User: The target is a THUMP domain-containing protein from Candidatus Marsarchaeota.

Target sequence: MTGPAWLKSDEDLECEEPKAYVVVCSKAGKENSAFTEALDVLILSEAKPVLLKRTKTGGVFVFSISKDAAGRARALFKRGCAAISNVLYGEKVFTNMHELEGVLKSERVSIRIREKGDAFKDLQERSGSKASVLEVFEECAFLCTQKWV

Starting binder: MSKYPGDVYGVQIKSEADKLSDKDFKIIEKLVKKAVKKIKKEKLTSPNQRVAQNDKFVLYADVKKKEILVYAIL

Predicted structure:
Amino acid sequence: MTGPAWLKSDEDLECEEPKAYVVVCSKAGKENSAFTEALDVLILSEAKPVLLKRTKTGGVFVFSISKDAAGRARALFKRGCAAISNVLYGEKVFTNMHELEGVLKSERVSIRIREKGDAFKDLQERSGSKASVLEVFEECAFLCTQKWV
Amino acid sequence: MSKYPGDVYGVQIKSEADKLSDKDFKIIEKLVKKAVKKIKKEKLTSPNQRVAQNDKFVLYADVKKKEILVYAIL
């Protein structure tokens, strides 16, 4: 067991529940403020956020959230953000190119490469809808279907 | 056993815990102690509020459930 004895995992007490994903982009120079701003919203929404990814610059980050909290989180993000430039929501994550075959057929889906890696090395960035965006990281890609901010 | 029975919070790291060093865990322990003191001093009862922070970590607490959630800022 890593860490002190007083440290406990939430996983020991929870049943599996549906997950969704929120991708947040900060305004330039406001990366840490955007992180805590987004986290405050998600915690207030009771979304049970878990940080899955953050780029090296710290300007793009992904939380998993409880799907049941999506409506509350959306409403709070839309009231206004000081440090956040973009918030995207989706319900699917992919781990290889074969899983993306259907998604890539739609020219409407934008592709943003946030981290390069072998799993998605053949993908190229492309512009499409601002509300339908594949956010690509080294080992996983999140399909966002709604633009909240 | 915790050094403060009766005030023990279940602490959960909700970011990439595998990347945390022993030094990071000592920092988190100090922040947890600060958070528990703040909760008692200010008699906080609200769920899911920010109770401690430094340049590396931010902590949220649910006082009713006796849970503290830890996020690494960078």
């Amino acid at each position: 067991m890593t860490g002190p004895a007083w440290l406990k995992s939430d996983e020991d007490l929870e049943c599996e529940e549906p997950k969704a994903y929120v991708v947040v982009c900060s305004k330039a120079g406001k990366e840490n403020s955007a992180f805590t701003e987004a986290l405050d919203v998600l915690i207030l929404s009771e979304a049970k956020p878990v940080l899955l990814k953050r780029t090296k610059t710290g300007g793009v980050f992904v939380f998993s959230i409880s799907k049941d909290a999506a409506g509350r989180a959306r409403a709070l993000f839309k009231r206004g953000c000081a440090a956040i430039s973009n918030v995207l929501y989706g319900e699917k994550v992919f781990t290889n190119m074969h899983e993306l075959e259907g998604v890539l057929k739609s020219e409407r889906v934008s592709i943003r490469i946030r981290e390069k890696g072998d799993a998605f090395k053949d993908l190229q960035e492309r512009s499409g809808s601002k509300a339908s965006v594949l956010e690509v990281f080294e080992e996983c890609a999140f399909l966002c279907t709604q633009k909240w901010v | 056993m915790s050094k403060y029975p009766g005030d023990v919070y279940g602490v959960q790291i909700k970011s990439e815990a595998d990347k945390l060093s022993d030094k990071d865990f000592k920092i988190i322990e100090k922040l947890v102690k600060k958070a528990v003191k703040k909760i008692k001093k200010e008699k906080l009862t609200s769920p899911n509020q920010r109770v401690a922070q430094n340049d590396k970590f931010v902590l949220y607490a649910d006082v009713k459930k006796k849970e503290i959630l830890v996020y690494a800022i960078l």

Reply: Every structure and binding outcome here is a prediction from a modeled interface, not a measurement.

User: What does S15Q/N48H do? The binder's loop residue Ser15 touches target Leu51, and its strand residue Asn48 touches target Ile43.

Reply: Predicted affinity rises, making this mutant the parent. Both contacts persist, and the larger His48 also reaches target Glu46. Binder Glu16 gains backbone hydrogen bonding with target Leu51 and contact with Leu52. The broader interface may help, though either mutation could be responsible.

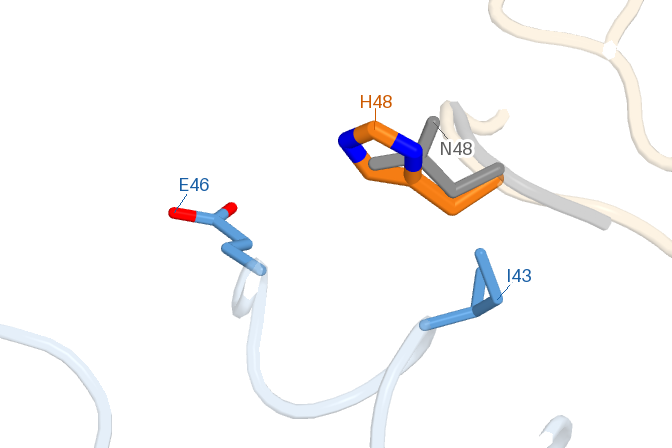
N48H beside target Ile43 and Glu46, with the old side chain gray, the new one orange and target residues blue. Each close-up shows one of several predicted models, with close polar atoms joined by dashes; only those that persist from model to model count as bonds in the text.

User: And D18N/I73L, both in loops? Binder Asp18 has no lasting contact, while Ile73 meets target Asn32 and Phe35 and hydrogen-bonds through its backbone to Arg54.

Reply: Predicted affinity is higher, so both mutations carry forward. Binder Asn18 stays clear, Leu73 keeps only target Phe35, and binder Leu74 gains a backbone hydrogen bond to target Asn32. The tail may sit better, although removing a charge could also matter.

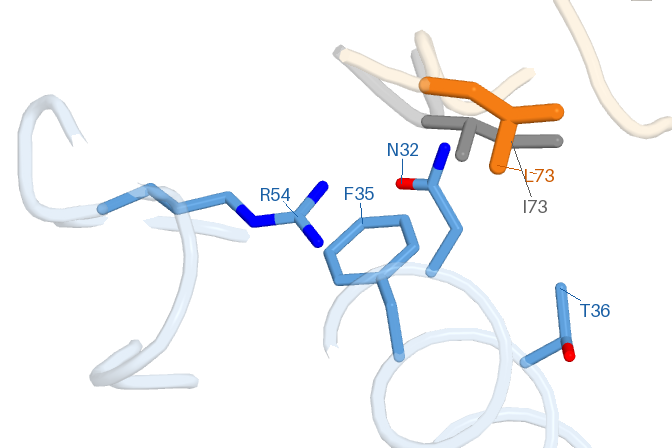
I73L with target Asn32, Phe35, Thr36 and Arg54.

User: What about G10L/Q12Y/E16V? On the binder's first strand, Gly10 grazes target Lys8 and Gln12 rests against it. Glu16 holds target Leu51 and Leu52.

Reply: Predicted affinity is essentially unchanged, and the parent stays. Binder Leu10 finds no partner, while Tyr12 and Val16 preserve the old contacts, suggesting that these depend little on the side chain.

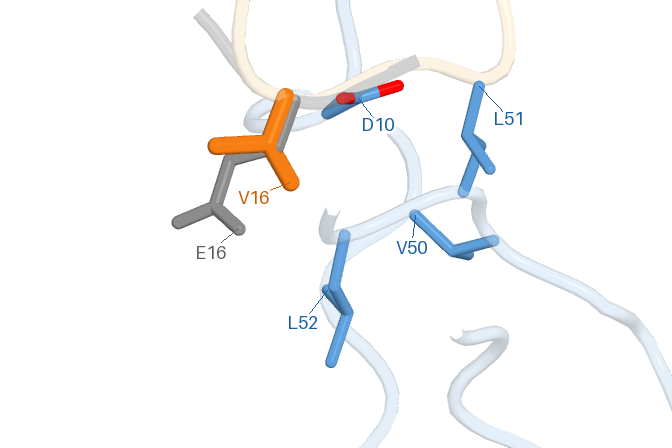
E16V with target Asp10, Val50, Leu51 and Leu52.

User: How does F25Y/H48N fare? Phe25, on the binder's helix, covers target Gly3, Pro4 and Leu7, and His48 touches target Ile43 and Glu46.

Reply: Predicted affinity falls. Binder Tyr25 keeps the same partners, but Asn48 no longer reaches target Glu46. The cost could come from that loss or from adding a hydroxyl at a nonpolar patch.

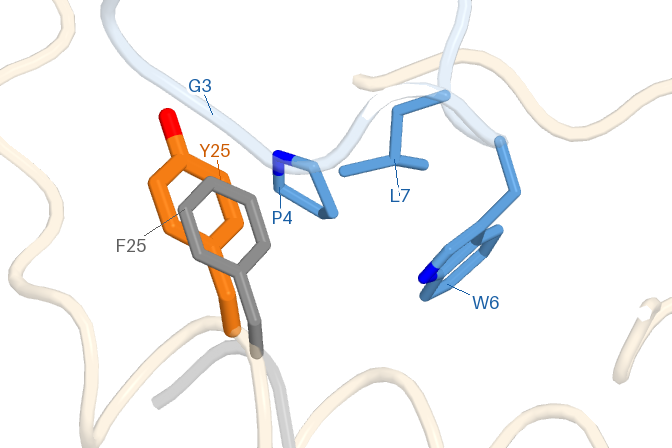
F25Y with target Gly3, Pro4, Trp6 and Leu7.

User: Consider Q15K/E16I. Binder Gln15 lies against target Leu51, and Glu16 contacts both Leu51 and Leu52.

Reply: Predicted affinity is far lower. Binder Lys15 turns to target Asp10 and Val50, Ile16 disengages, and binder Lys14 loses its backbone hydrogen bond to target Leu51. The loop seems to peel off that strand, perhaps as the new positive charge is drawn to the aspartate.

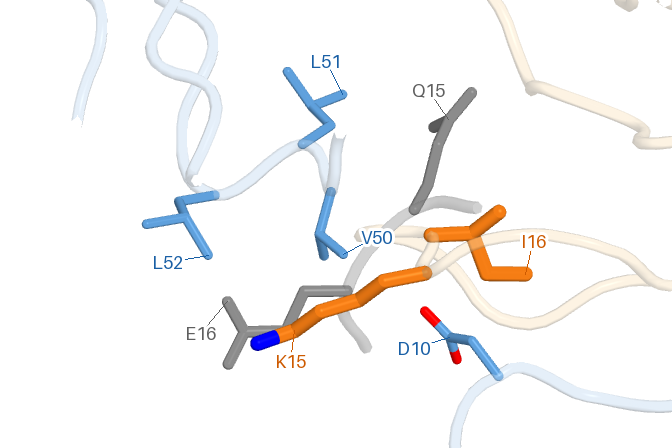
Q15K/E16I with target Asp10, Val50, Leu51 and Leu52.

User: What happens with V58T/L74F? Val58, on the binder's third strand, brushes target Thr36 and Leu39. Terminal Leu74 hydrogen-bonds to target Asn32 and touches Gly58.

Reply: Predicted affinity falls sharply. Binder Thr58 only skims target Leu39, Phe74 trades both contacts for a faint one with target Arg54, and binder Tyr71 leaves target Phe35. A polar threonine beside a leucine, or a ring repositioning the tail, could be responsible.

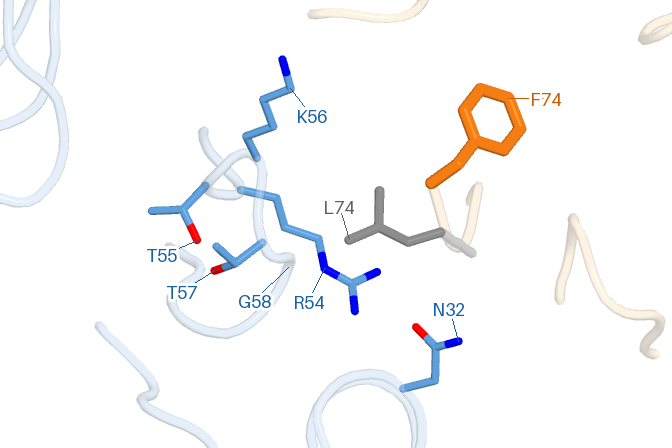
L74F with target Asn32 and Arg54 through Gly58.

User: And K14I/Q15R/E29W? Binder Lys14 and Gln15 engage target Leu51, while Glu29, on the helix, lightly touches target Trp6.

Reply: The result is much lower predicted affinity. Binder Trp29 settles against target Trp6, but Ile14 moves to target Leu13 and Val50, and Arg15 merely grazes target Asp10. Binder Glu16 also lets go. The loop's departure from target Leu51 probably outweighs any aromatic gain.

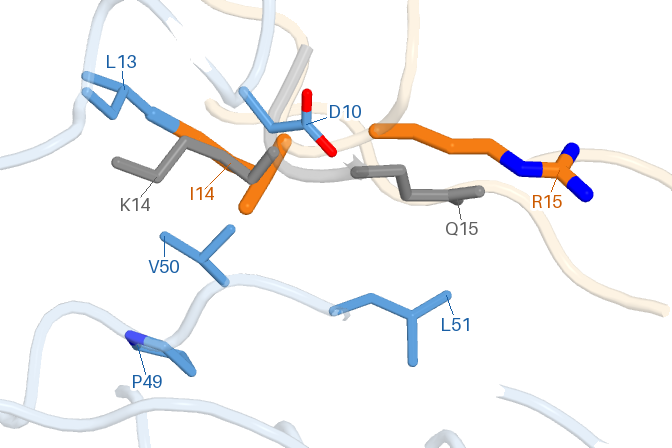
K14I/Q15R with target Asp10, Leu13, Pro49, Val50 and Leu51.

User: What of I13G/A72Q/L74F? The binder's strand residues Ile13 and Ala72 respectively press on target Leu7 and brush Phe35 and Arg54. Leu74 holds target Asn32 and Gly58.

Reply: Predicted affinity falls steeply. Binder Gly13 and Gln72 make backbone hydrogen bonds to target Lys8 and Arg54, respectively, and Phe74 keeps its predecessor's contacts while adding target Arg54, Lys56 and Thr57. However, glycine cannot cover target Leu7 and may loosen the strand, and binder Gln15 loses target Leu51.

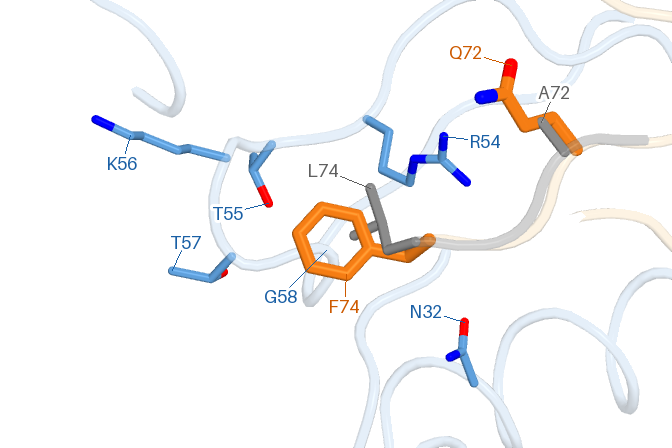
L74F/A72Q with target Asn32 and Arg54 through Gly58.

User: How about Y60H? Tyr60, on the binder's third strand, lies against target Leu39, Asp40 and Ile43 and hydrogen-bonds to Asp40.

Reply: Predicted affinity is drastically lower, and the complex cannot be modeled reliably. Tyrosine offers a ring for the nonpolar helix face and a hydroxyl for the carboxylate. Histidine, shorter and more polar, probably cannot serve both.

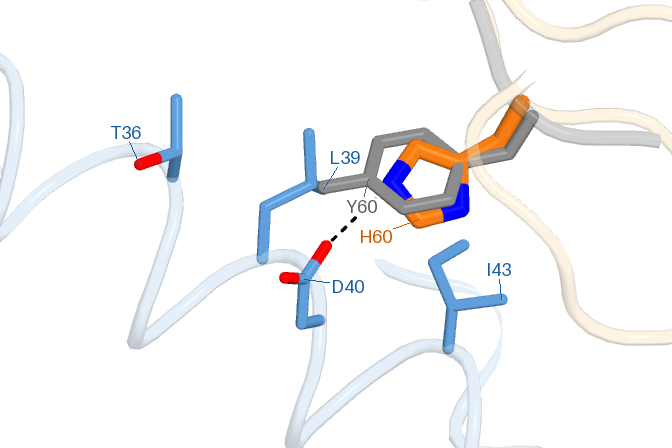
Y60H with target Thr36, Leu39, Asp40 and Ile43.

User: What does F25M/E29Q do? Binder Phe25 covers target Gly3, Pro4 and Leu7, and Glu29 grazes target Trp6.

Reply: Predicted affinity falls a long way. Neither replacement keeps a stable contact, binder Tyr4 and Val11 lose target Trp6, and Val11 loses its backbone pairing with target Lys8. The target's N-terminal segment may need a flat ring to settle against, though the two mutations are not separated.

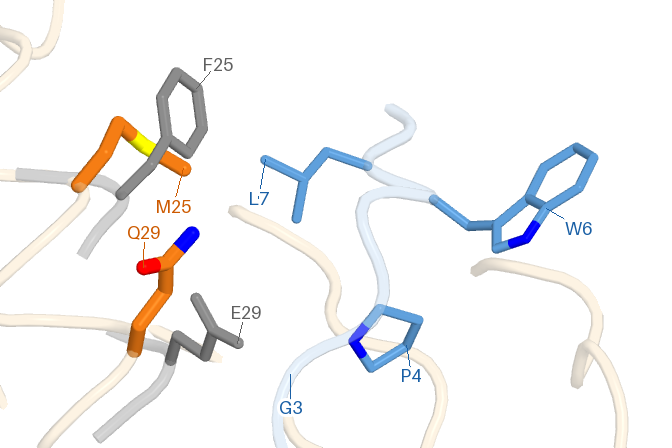
F25M/E29Q with target Gly3, Pro4, Trp6 and Leu7.

User: And G10R/H48K? Binder Gly10 brushes target Lys8, and His48 meets target Ile43 and Glu46.

Reply: This mutant's predicted affinity is lower. Binder Arg10 finds no partner, and Lys48 touches only target Ile43, missing Glu46 despite their opposite charges. Binder Leu74 also loses its hydrogen bond to target Asn32. As with H48N, histidine's shape may be the better fit, though neither mutant isolates it.

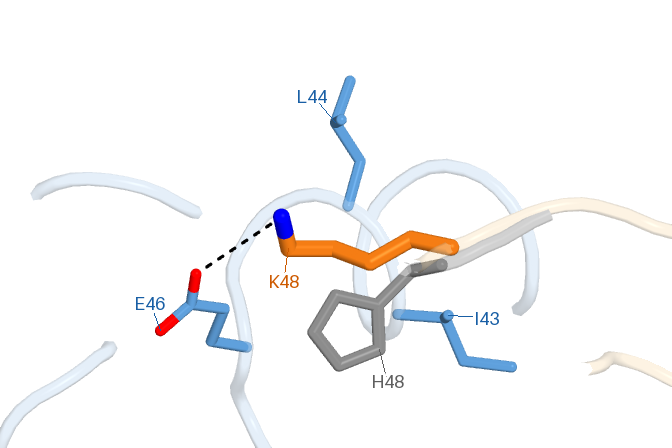
H48K with target Ile43, Leu44 and Glu46.

User: Consider M1L/R50Q. Binder Met1 has no regular partner, and Arg50, on the second strand, forms a salt bridge with target Asp40.

Reply: A large fall in predicted affinity follows. Neither new residue engages the target, and binder His48, Tyr60 and Leu74 all lose contacts. Neutral glutamine cannot replace the salt bridge, which is the likelier cause.

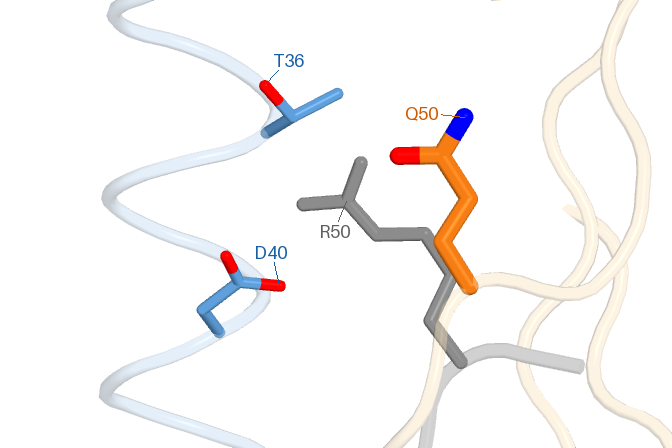
R50Q with target Thr36 and Asp40.

User: What about I13S, where binder Ile13 rests on target Leu7?

Reply: Predicted affinity falls. Binder Ser13 hydrogen-bonds to the backbones of target Leu51 and Leu52, taking over Glu16's partners. Without a hydrophobic side chain to hold it by target Leu7, the strand appears to slip into another alignment.

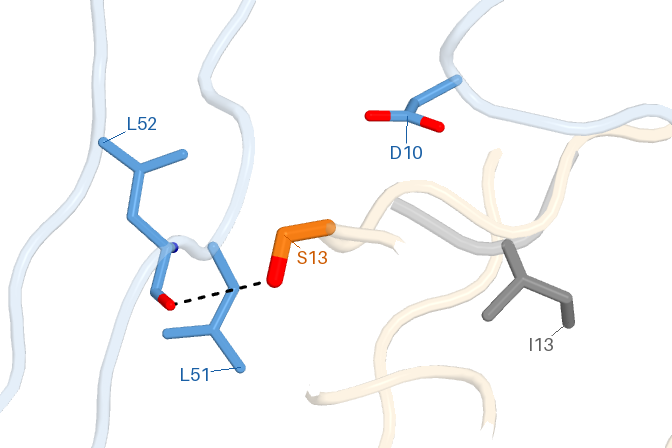
I13S with target Asp10, Leu51 and Leu52, the old binder overlaid on the new pose.

User: How does Y60K/Y71L fare? Binder Tyr60 contacts target Leu39, Asp40 and Ile43. Tyr71, on the fourth strand, nestles among target Phe35, Leu39, Pro49 and Phe63 and hydrogen-bonds to Pro49's backbone.

Reply: Predicted affinity is much lower, with no dependable binding arrangement. Both rings and both hydroxyls are gone, probably removing the interface's core. Since Y60H alone has a similar effect, binder Tyr71's share is unknown.

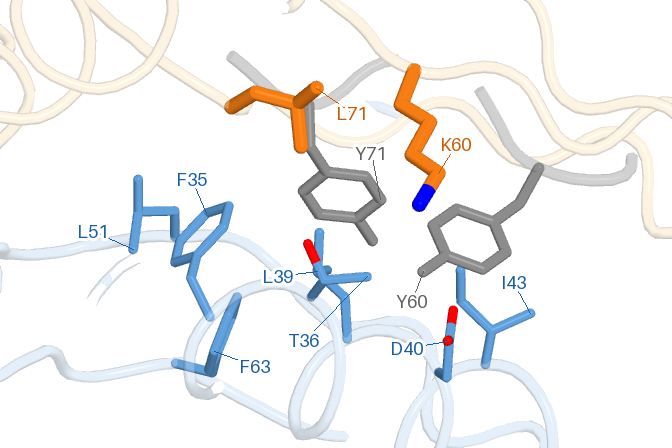
Y71L/Y60K with target Phe35, Thr36, Leu39, Asp40, Ile43, Leu51 and Phe63.

User: And Y4N/G10S/Q12I? The binder's loop residue Tyr4 touches target Trp6, while Gly10 grazes target Lys8 and Gln12 lies against it.

Reply: Predicted affinity rises, and this becomes the parent. Binder Asn4 and Ser10 keep the old contacts, Ile12 reaches target Leu13, and binder Ile13 gains backbone pairing with target Lys8, although binder Glu16 disengages. Isoleucine favors strands and may steady this one, but no mutation is isolated.

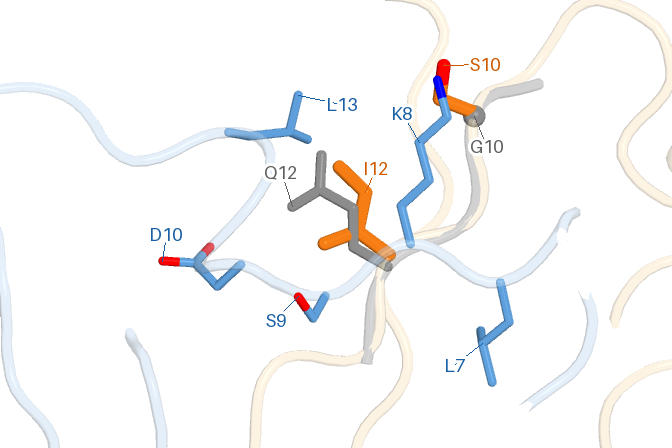
Q12I/G10S with target Leu7, Lys8, Ser9, Asp10 and Leu13.

User: What happens with K3S/L69I/L73A? Binder Lys3 skims target Trp6, Leu69 on the fourth strand has no lasting contact, and Leu73 leans on target Phe35.

Reply: Predicted affinity falls heavily. Binder Ser3 and Ile69 behave like their predecessors, and Ala73 still touches target Phe35, adding a backbone hydrogen bond to Arg54. However, binder Tyr71 loses target Phe35 and binder Lys14 loses target Leu51. Alanine may be too small to support this packing, or Ile69 may disturb the fold.

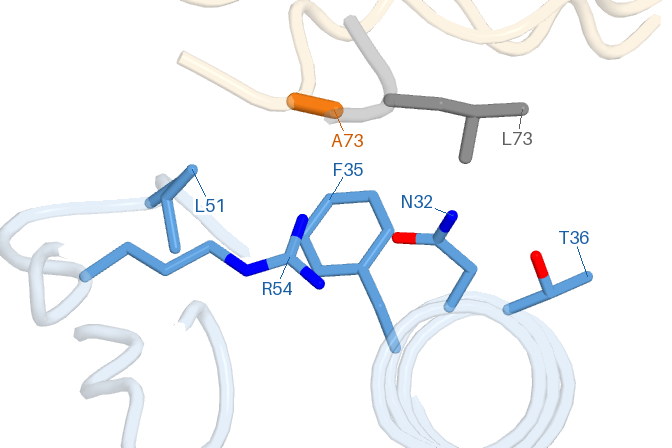
L73A with target Asn32, Phe35, Thr36, Leu51 and Arg54.

User: What about L20F? Leu20 sits in a binder loop with no stable target contact.

Reply: Predicted affinity is higher, so the mutation is kept. Binder Phe20 also stays off the target, and the only gain is binder Leu74 touching target Thr57. The contacts do not explain the outcome, though better internal packing is possible.

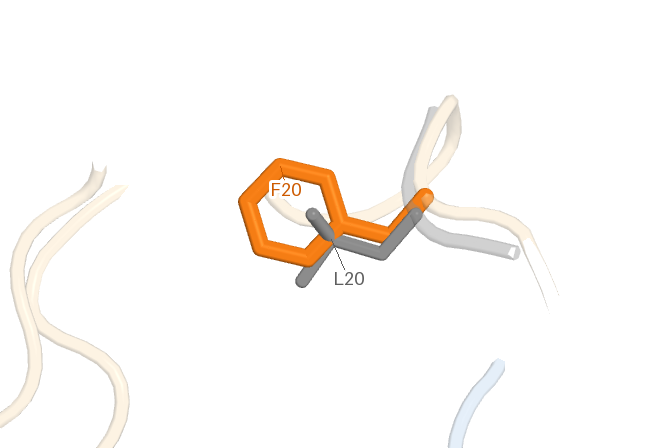
L20F, with no target residue near enough to show.

User: Which design is best overall, and what does this target want?

Reply: The best carries Y4N/G10S/Q12I/S15Q/D18N/L20F/N48H/I73L, and its predicted affinity is far higher than the starting binder's.

Final sequence: MSKNPGDVYSVIIKQEANKFSDKDFKIIEKLVKKAVKKIKKEKLTSPHQRVAQNDKFVLYADVKKKEILVYALL

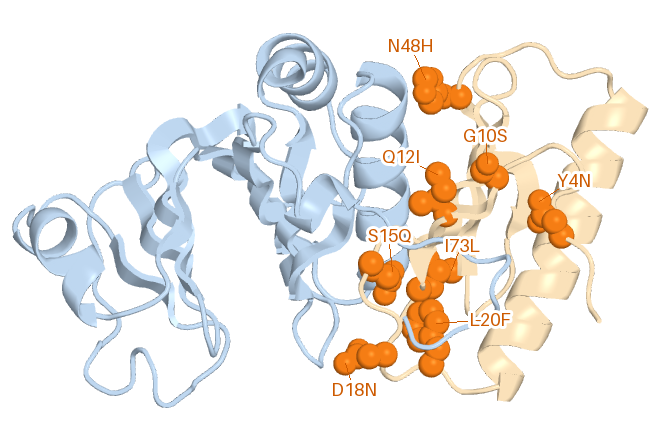
The final complex, with the target pale blue, the binder pale orange and changed side chains as orange spheres.

The predictions favor a binder sheet that covers the target's helix. Binder Tyr60 combines nonpolar contact with a hydrogen bond to target Asp40, and binder Arg50 supplies a positive charge for the same aspartate. Binder Tyr71 and Leu73 put hydrophobic bulk against target Phe35, while binder His48 spans target Ile43 and Glu46.

For the target's N-terminal segment, they favor aromatic Phe25 and hydrophobic Val11 and Ile13 on the binder, all meeting target Leu7, with backbone pairing to target Lys8. Binder Lys14 and Gln15 hold target Leu51, while binder positions 10, 12 and 16 seem more tolerant.

The predictions disfavor replacing binder Tyr60 or shrinking Ile13. On evidence from combined mutations, they also argue against neutralizing binder Arg50, losing the ring at 25, or placing a positive charge at 15, alanine at 73 or phenylalanine at 74.